Side-chain replacements in a minibinder for a methyl-accepting chemotaxis protein

The site on this target, a methyl-accepting chemotaxis protein from an unclassified Geomicrobium, posed a problem of mixed chemistry. Its helices presented a long stretch of aliphatic and aromatic side chains, interspersed with polar and often acidic ones. A binder had to cover the oily surface while leaving the polar groups with partners or access to water.

The target sequence was: MLEGTGEVASNISDRDEILQSLDSIHSQINQELNTIGQAIENVDAEELPSDIEEFSVDLSDYSAELSQFIDEYRHNLSAQSEYFETLSNEEADFADITDGIENVNETHRAMNAHWYELEDTLISMQEILANFEMPTPEEEGE

The starting binder, 63 residues built around one long helix, was: MIDLNSPRFSRLSPGQKEILRHIVRAEILAPPFRELPKEHMRRFRELVRSSGFDAGSGLETDF

Computed backbone of the complex, before any changes:
């Protein structure tokens, strides 16, 4: 009885659905970035509070970090699939298994690094919105 | 939750409000759902354990 093959395939398939959800979120964020950029063109520079520009920079950074996270997540799923295939291969040796473990761990650590960057950027974005201020009529700035 | 009808934003022009509306939409979309990466880790740990290989494997399974 070969219960392991169905369980591995199902586990990886379920996690691929998480990846597809992240791709969809990333696409929607890029759509909002594009819309914001177009809307900014309809506003004079003097009417554009610096908080809006700061948020747009953070949102662009967030989108780039999310793309990197998704890439490493995709690599990690591929590495896991290869690793479990190696475990099932009668001709695989210890070096093959060790290489598989290292590949999984490398992509796992890359995912984690991007995850922490996403958290930092999100906190910054939330702080900008919480502290948003209007330009005063006496916009002397200097 | 950001409320665009708040007095904080009453002095914005229509164009500024349009920008901010899309910024709020993006902020709602942007949270890394802490649950998605945690679900990934949970399912990975389950796979490692069910393979009978988790003890001494050297696989990293934590954030």
């Amino acid at each position: 009885m070969l219960e392991g093959t169905g369980e591995v395939a199902s586990n990886i398939s379920d996690r691929d659905e998480i990846l597809q959800s992240l791709d969809s979120i990333h696409s929607q964020i890029n759509q909002e970035l594009n819309t914001i950029g177009q809307a900014i063109e309809n506003v004079d520079a003097e009417e554009l509070p610096s908080d809006i520009e700061e948020f747009s920079v953070d949102l662009s950074d967030y989108s780039a970090e999310l793309s990197q996270f998704i890439d490493e997540y995709r690599h990690n799923l591929s590495a896991q699939s290869e690793y479990f295939e190696t475990l099932s291969n009668e001709e695989a040796d210890f070096a093959d298994i060790t290489d598989g473990i290292e590949n999984v761990n490398e992509t796992h650590r890359a995912m984690n690094a991007h995850w922490y960057e996403l958290e930092d950027t999100l906190i910054s974005m939330q702080e900008i919105l919480a502290n948003f201020e209007m330009p005063t009529p006496e916009e002397e700035g200097e | 939750m950001i409320d665009l009808n708040s007095p904080r934003f009453s002095r914005l022009s229509p164009g500024q409000k349009e920008i901010l509306r899309h910024i709020v939409r993006a902020e709602i979309l942007a949270p890394p759902f802490r649950e998605l990466p945690k679900e990934h880790m949970r399912r990975f740990r389950e796979l490692v354990r069910s393979s009978g290989f988790d003890a001494g494997s050297g696989l990293e399974t934590d954030f």

All structures and effects on binding were inferred from computation, not measured. Each mutant was made from, and compared with, the best design up to that point, called the parent. Replacements always refer to binder residues.

Computed against the parent, H22E was strongly negative for binding. H22, on the long helix, had hydrogen-bonded to target E32 and rested against target T35 and I36. The mutant could not be placed reliably on the target. A likely cause was that glutamate put a negative charge beside E32, turning a hydrogen bond into a repulsion. H22 was kept.

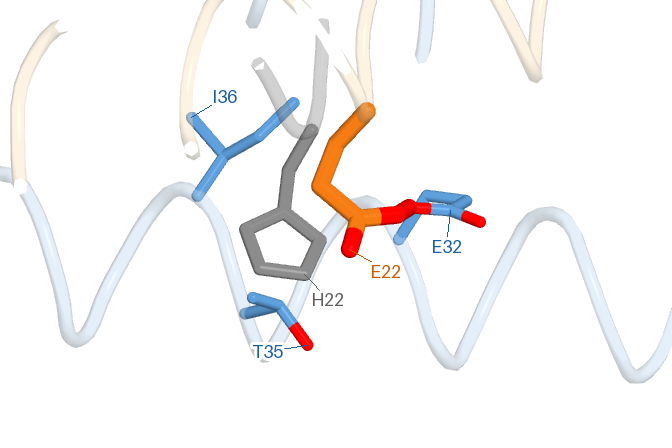
H22E beside target E32, T35 and I36, with the old side chain in gray, the new one in orange and target residues in blue. Dashes in these pictures mark polar contacts in a single prediction; the discussion ignores those that don't recur across predictions.

In the presence of L12S, L20I and L59V, predicted binding appeared essentially unaffected. In the N-terminal loop, serine gave up the contact of L12 with target M134, but I20 on the helix reached target F132 and M134, where L20 had made no steady contact. In the C-terminal loop, the shorter V59 held target Y83 and I101 but lost V104. Gains and losses may have cancelled, and the parent stayed.

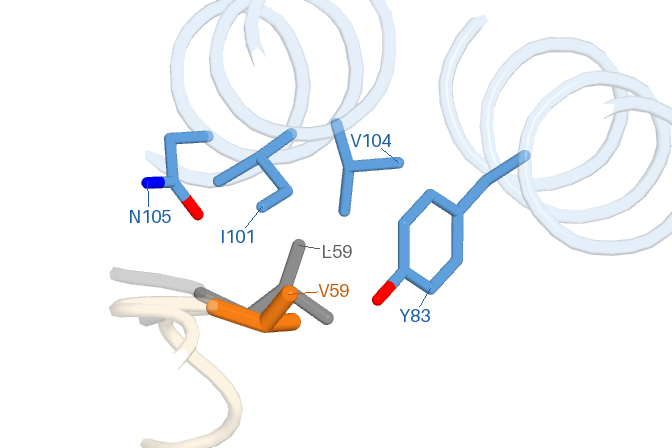
L59V with target Y83, I101, V104 and N105.

The modelled grip of the E60Y mutant on the target loosened. E60, in the C-terminal loop, had formed a salt bridge with target R109 and a backbone hydrogen bond with target N105. Tyrosine found no lasting partner, and binder D62 also lost its backbone bond to target N112. The acid probably helped to position this loop in a way that a neutral ring could not, and it was retained.

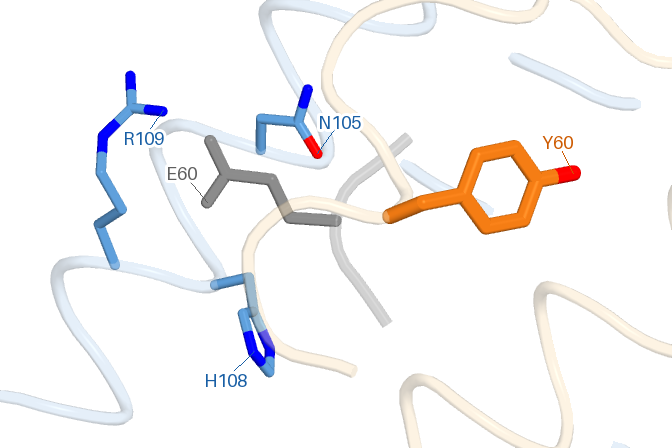
E60Y with target N105, H108 and R109.

Under I19Y, F33M and L59M together, interaction with the target was predicted to be heavily disfavoured. On the helix, I19 had nestled among target A39, I40, V43 and I52, while F33 only grazed target W115. Loop residue L59 had covered target Y83, I101 and V104. No dependable complex emerged, and the mutant was dropped. Tyrosine may have been too bulky for the aliphatic patch, but its effect could not be separated from those of the methionines.

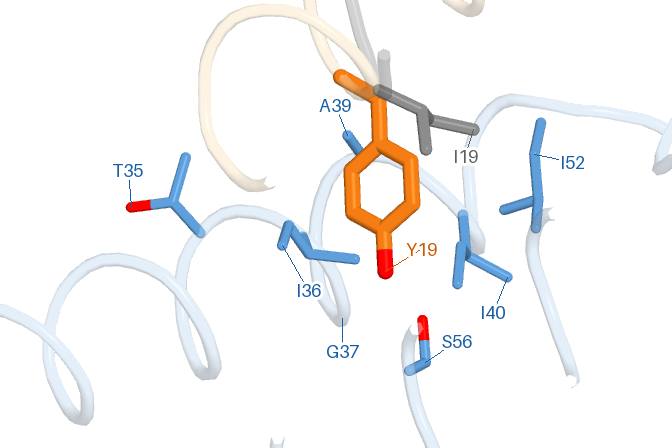
I19Y laid onto the parent's pose, with target T35, I36, G37, A39, I40, I52 and S56.

The computed effect of I23E, A30K and P31M, all on the long helix, was negative for binding. I23 had sat against target I36, I52, F55 and L129, and A30 had touched target Y62 and bonded to it through the backbone. Neither charged replacement held a contact, and the binder took a different pose, with residue 31 moving from target L122 to E32 and L59. The cost of burying charge on a hydrophobic surface plausibly drove the shift. The parent was unchanged.

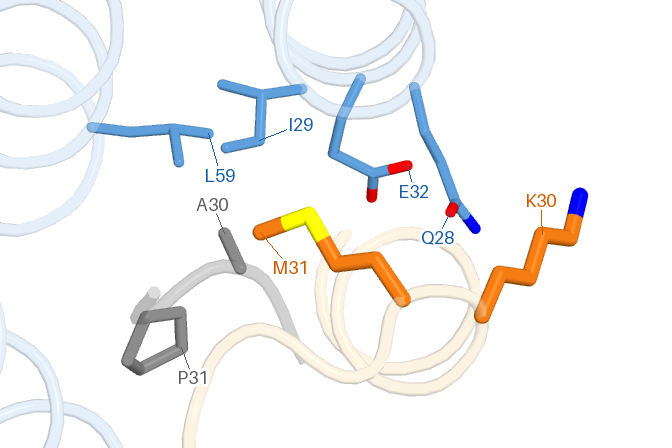
P31M and A30K with target Q28, I29, E32 and L59, the parent laid onto the mutant's pose.

With P31V alone, predicted binding appeared enhanced, and this mutant became the parent. Proline had leaned on target L122, whereas valine only brushed L122 and Q126, so its own contacts did not explain the gain. Elsewhere, binder R34 picked up target L122 and a hydrogen bond to target Q126, and binder I2 reached target F132. Proline lacks the amide hydrogen that a helix uses, and removing it may have let the helix settle better.

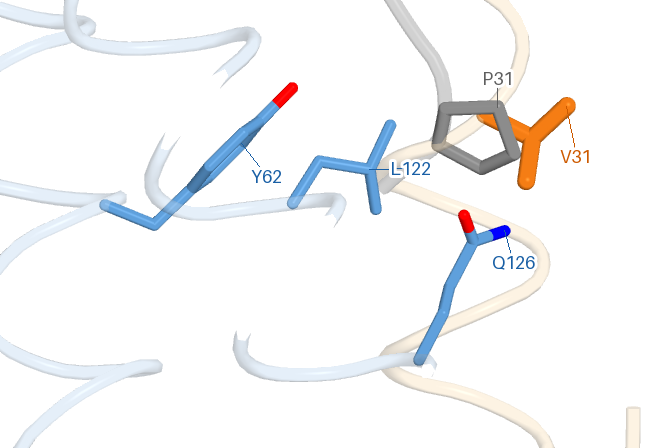
P31V with target Y62, L122 and Q126.

The predicted grip of the V31E mutant neither tightened nor loosened. Glutamate exchanged the light touch of valine for a hydrogen bond to target Q126, while binder I2 lost target F132 and binder F44 lost target V104. That such different side chains fared alike suggested that the absence of proline mattered most here. V31 remained.

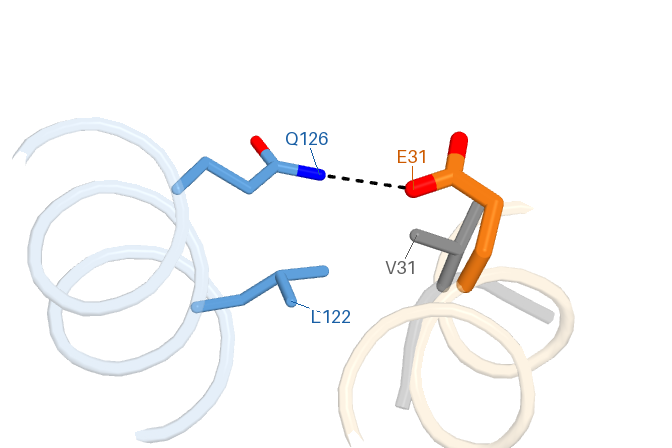
V31E with target L122 and Q126.

Under E27K, interaction with the target was expected to be disfavoured. On the long helix, lysine still lay against target Q126 and L129, but the hydrogen bonds to Q126 from binder residues 27 and 34 disappeared. The bond from E27 had also vanished in the L12S, L20I and L59V mutant at no net cost, so the charge reversal, perhaps unsettling binder R34, may have mattered more. E27 was kept.

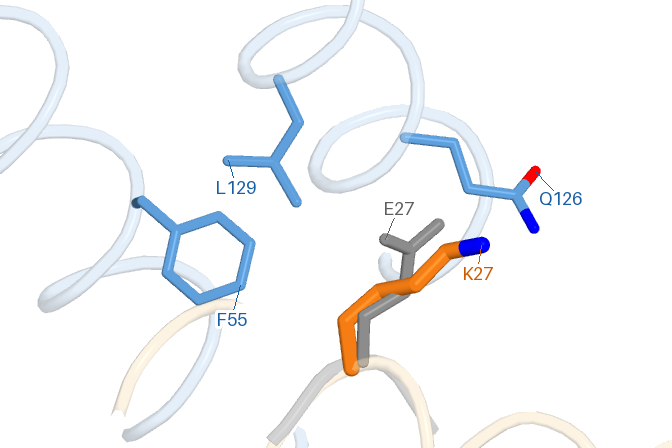
E27K with target F55, Q126 and L129.

Computed against the parent, the combination of F33N, H40M and S51Q was positive for binding, and all three helix replacements were carried forward. In this parent, F33 had contacted target L66, F69, W115 and L118. The smaller N33 instead met target I25 and hydrogen-bonded to target Y62. H40 had bonded to target Y73 and touched R15, L77 and M111, whereas the flexible, nonpolar M40 spread over target R15, I18, L19, F69 and Y73. Q51 rested on target F84, which serine had scarcely reached.

Binder A55 also gained a backbone bond to target Y83, while binder E27 and R34 lost their bonds to target Q126. Methionine seemed well suited to its largely hydrophobic surroundings, but no single replacement could be given the credit.

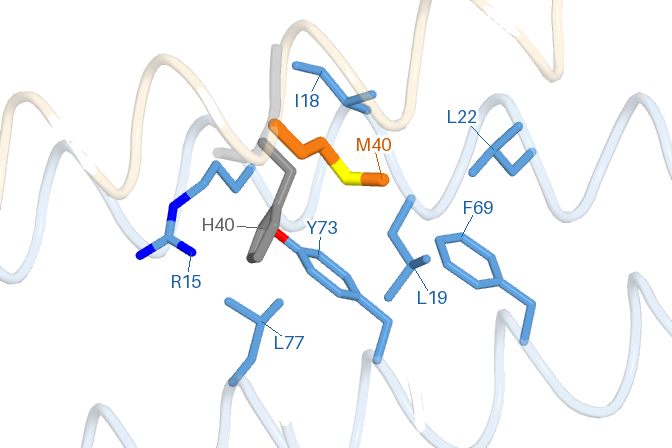
H40M with target R15, I18, L19, L22, F69, Y73 and L77.

In the presence of F9H, A30K and K38L, modelled binding appeared greatly diminished. Loop residue 9 lost target M134, and helix residue 38 lost target W115. K30 lay against target L122 instead of Y62, binder V31 took over the backbone bond to Y62, and the salt bridge from binder R34 to target E119 broke. This suggested that the helix had shifted to accommodate lysine, although the other replacements may have contributed. None was kept.

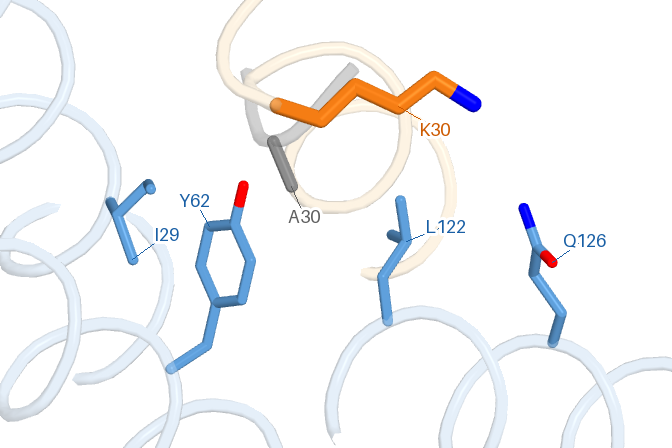
A30K with target I29, Y62, L122 and Q126.

The computed grip of the V31P, N33F and M40H mutant loosened sharply, and the parent stood. These reversions restored the starting sequence apart from Q51. P31, like valine, made only glancing contact. F33 traded target I25 and the Y62 bond for target L22, L66, F69, W115 and L118, while H40 held only target R15 of the patch that methionine had covered. Q51 alone evidently could not sustain the gains, and the broad contacts of phenylalanine did not rescue the mutant.

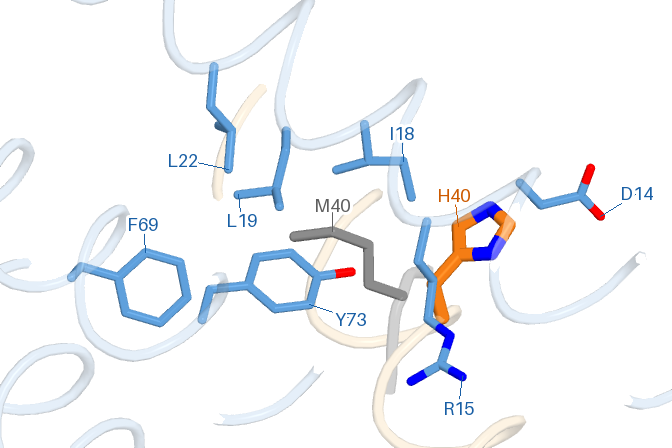
M40H with target D14, R15, I18, L19, L22, F69 and Y73.

Under Q16M, the predicted interaction was about the same. Q16, early in the long helix, had hydrogen-bonded to the backbone of target E47 and P135. Methionine instead lay against target V43, E47 and P49, and binder S13 gained a bond to E47. The new contacts apparently made up for the old without surpassing them, so Q16 stayed.

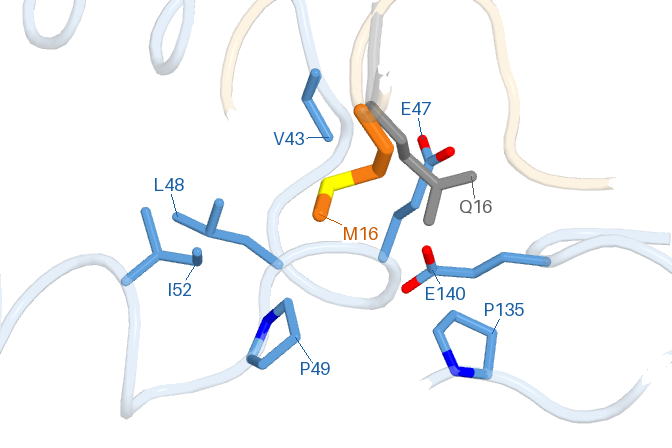
Q16M with target V43, E47, L48, P49, I52, P135 and E140.

Relative to the parent, L47P was computed to be strongly negative for binding. L47 had fitted against target V8, N11 and F84, and proline held none of them. The hydrogen bonds from binder S50 to target E7 and from binder A55 to target Y83 went too. Proline probably both removed a hydrophobic anchor and distorted the far end of the long helix. Leucine was retained.

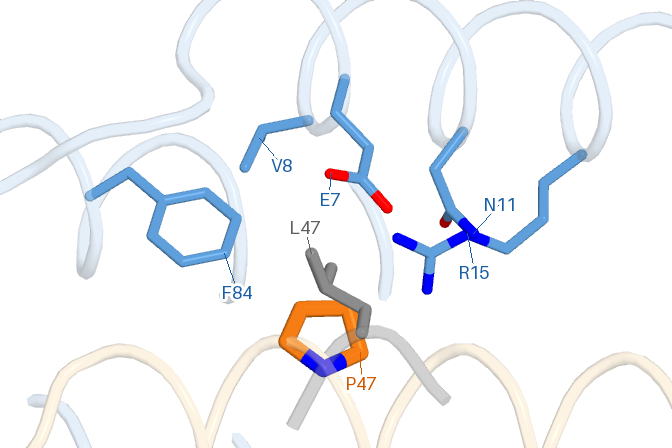
L47P with target E7, V8, N11, R15 and F84.

With A55S, predicted binding appeared unaffected. This residue, in the second helix, lost its backbone bond to target Y83, while binder F53 gained contact with target L87. The bond seemed to be dispensable or easily compensated, and the parent was kept.

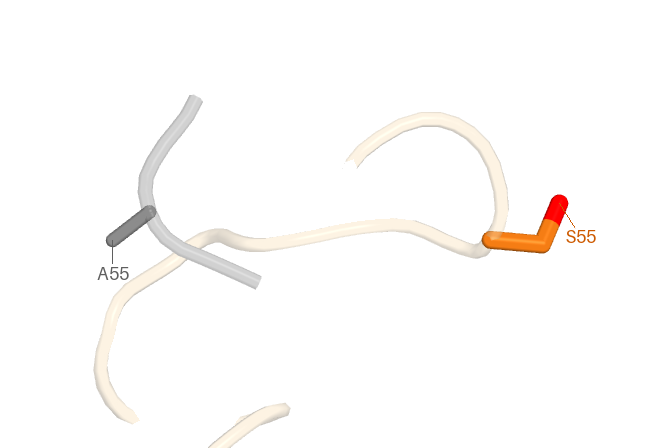
A55S, the parent laid onto the mutant's pose, with no target residue near enough to draw.

The modelled grip of the L12I, L29V and A30E mutant loosened greatly. I12 still met target M134, and V29 kept target Q28 and I29 while adding I25. E30, however, lost the backbone bond to target Y62 and only skimmed target I25, Y62 and L122. Position 30 was the likeliest cause, since long side chains of either charge had now accompanied poorer predictions, though it was never changed alone. The mutant was set aside.

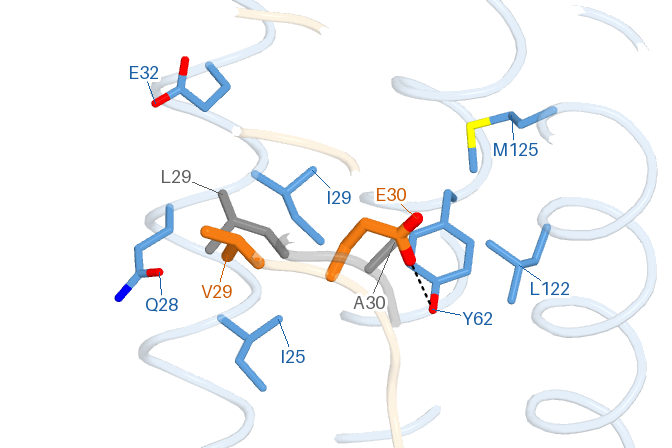
L29V and A30E with target I25, Q28, I29, E32, Y62, L122 and M125.

Under I19W, F44L and E60T, interaction was predicted to be severely disfavoured, and the parent remained. I19 had contacted target A39, I40 and V43, F44 had lain against target R15 and Q80, and E60 had paired with target R109. The mutant had no trustworthy placement from which to read new contacts. Crowding by tryptophan would fit the earlier mutant containing I19Y, but losing the ring at 44 or the charge at 60 could also have contributed.

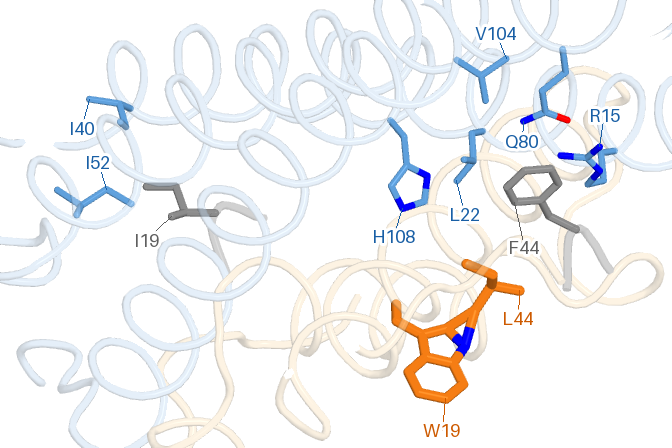
I19W and F44L laid onto the parent's pose, with target R15, L22, I40, I52, Q80, V104 and H108.

The best design overall carried P31V, F33N, H40M and S51Q. It was predicted to bind far better than the start, with a confidently modelled interface.

Its sequence was: MIDLNSPRFSRLSPGQKEILRHIVRAEILAVPNRELPKEMMRRFRELVRSQGFDAGSGLETDF

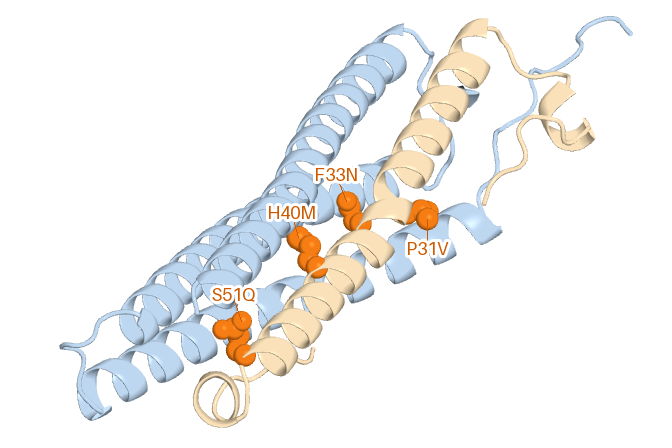
The final complex, with the target in pale blue, the binder in pale orange and side chains that differ from the start as orange spheres.

The predictions favoured a long helix laying nonpolar side chains along the target. Binder I19 and I23 covered the region around target I40, I52 and F55, the small A30 sat against target Y62, and F44 and L47 held the far end near target R15 and F84. The best design also had a flexible methionine at 40 and a small hydrogen-bonding asparagine at 33, although these were only tested together. Among polar residues, the predictions favoured H22 opposite target E32, E27 over lysine near target Q126, and an acid at 60 opposite target R109. Positions 16 and 55 tolerated the replacements tried, and position 31 accepted valine or glutamate.

The clearest things to avoid were an acid at binder position 22, proline at 31 or 47, lysine at 27 and tyrosine at 60. Mutants with several replacements also argued, less directly, against large aromatic rings at 19, an acid at 23 and long charged side chains at 30.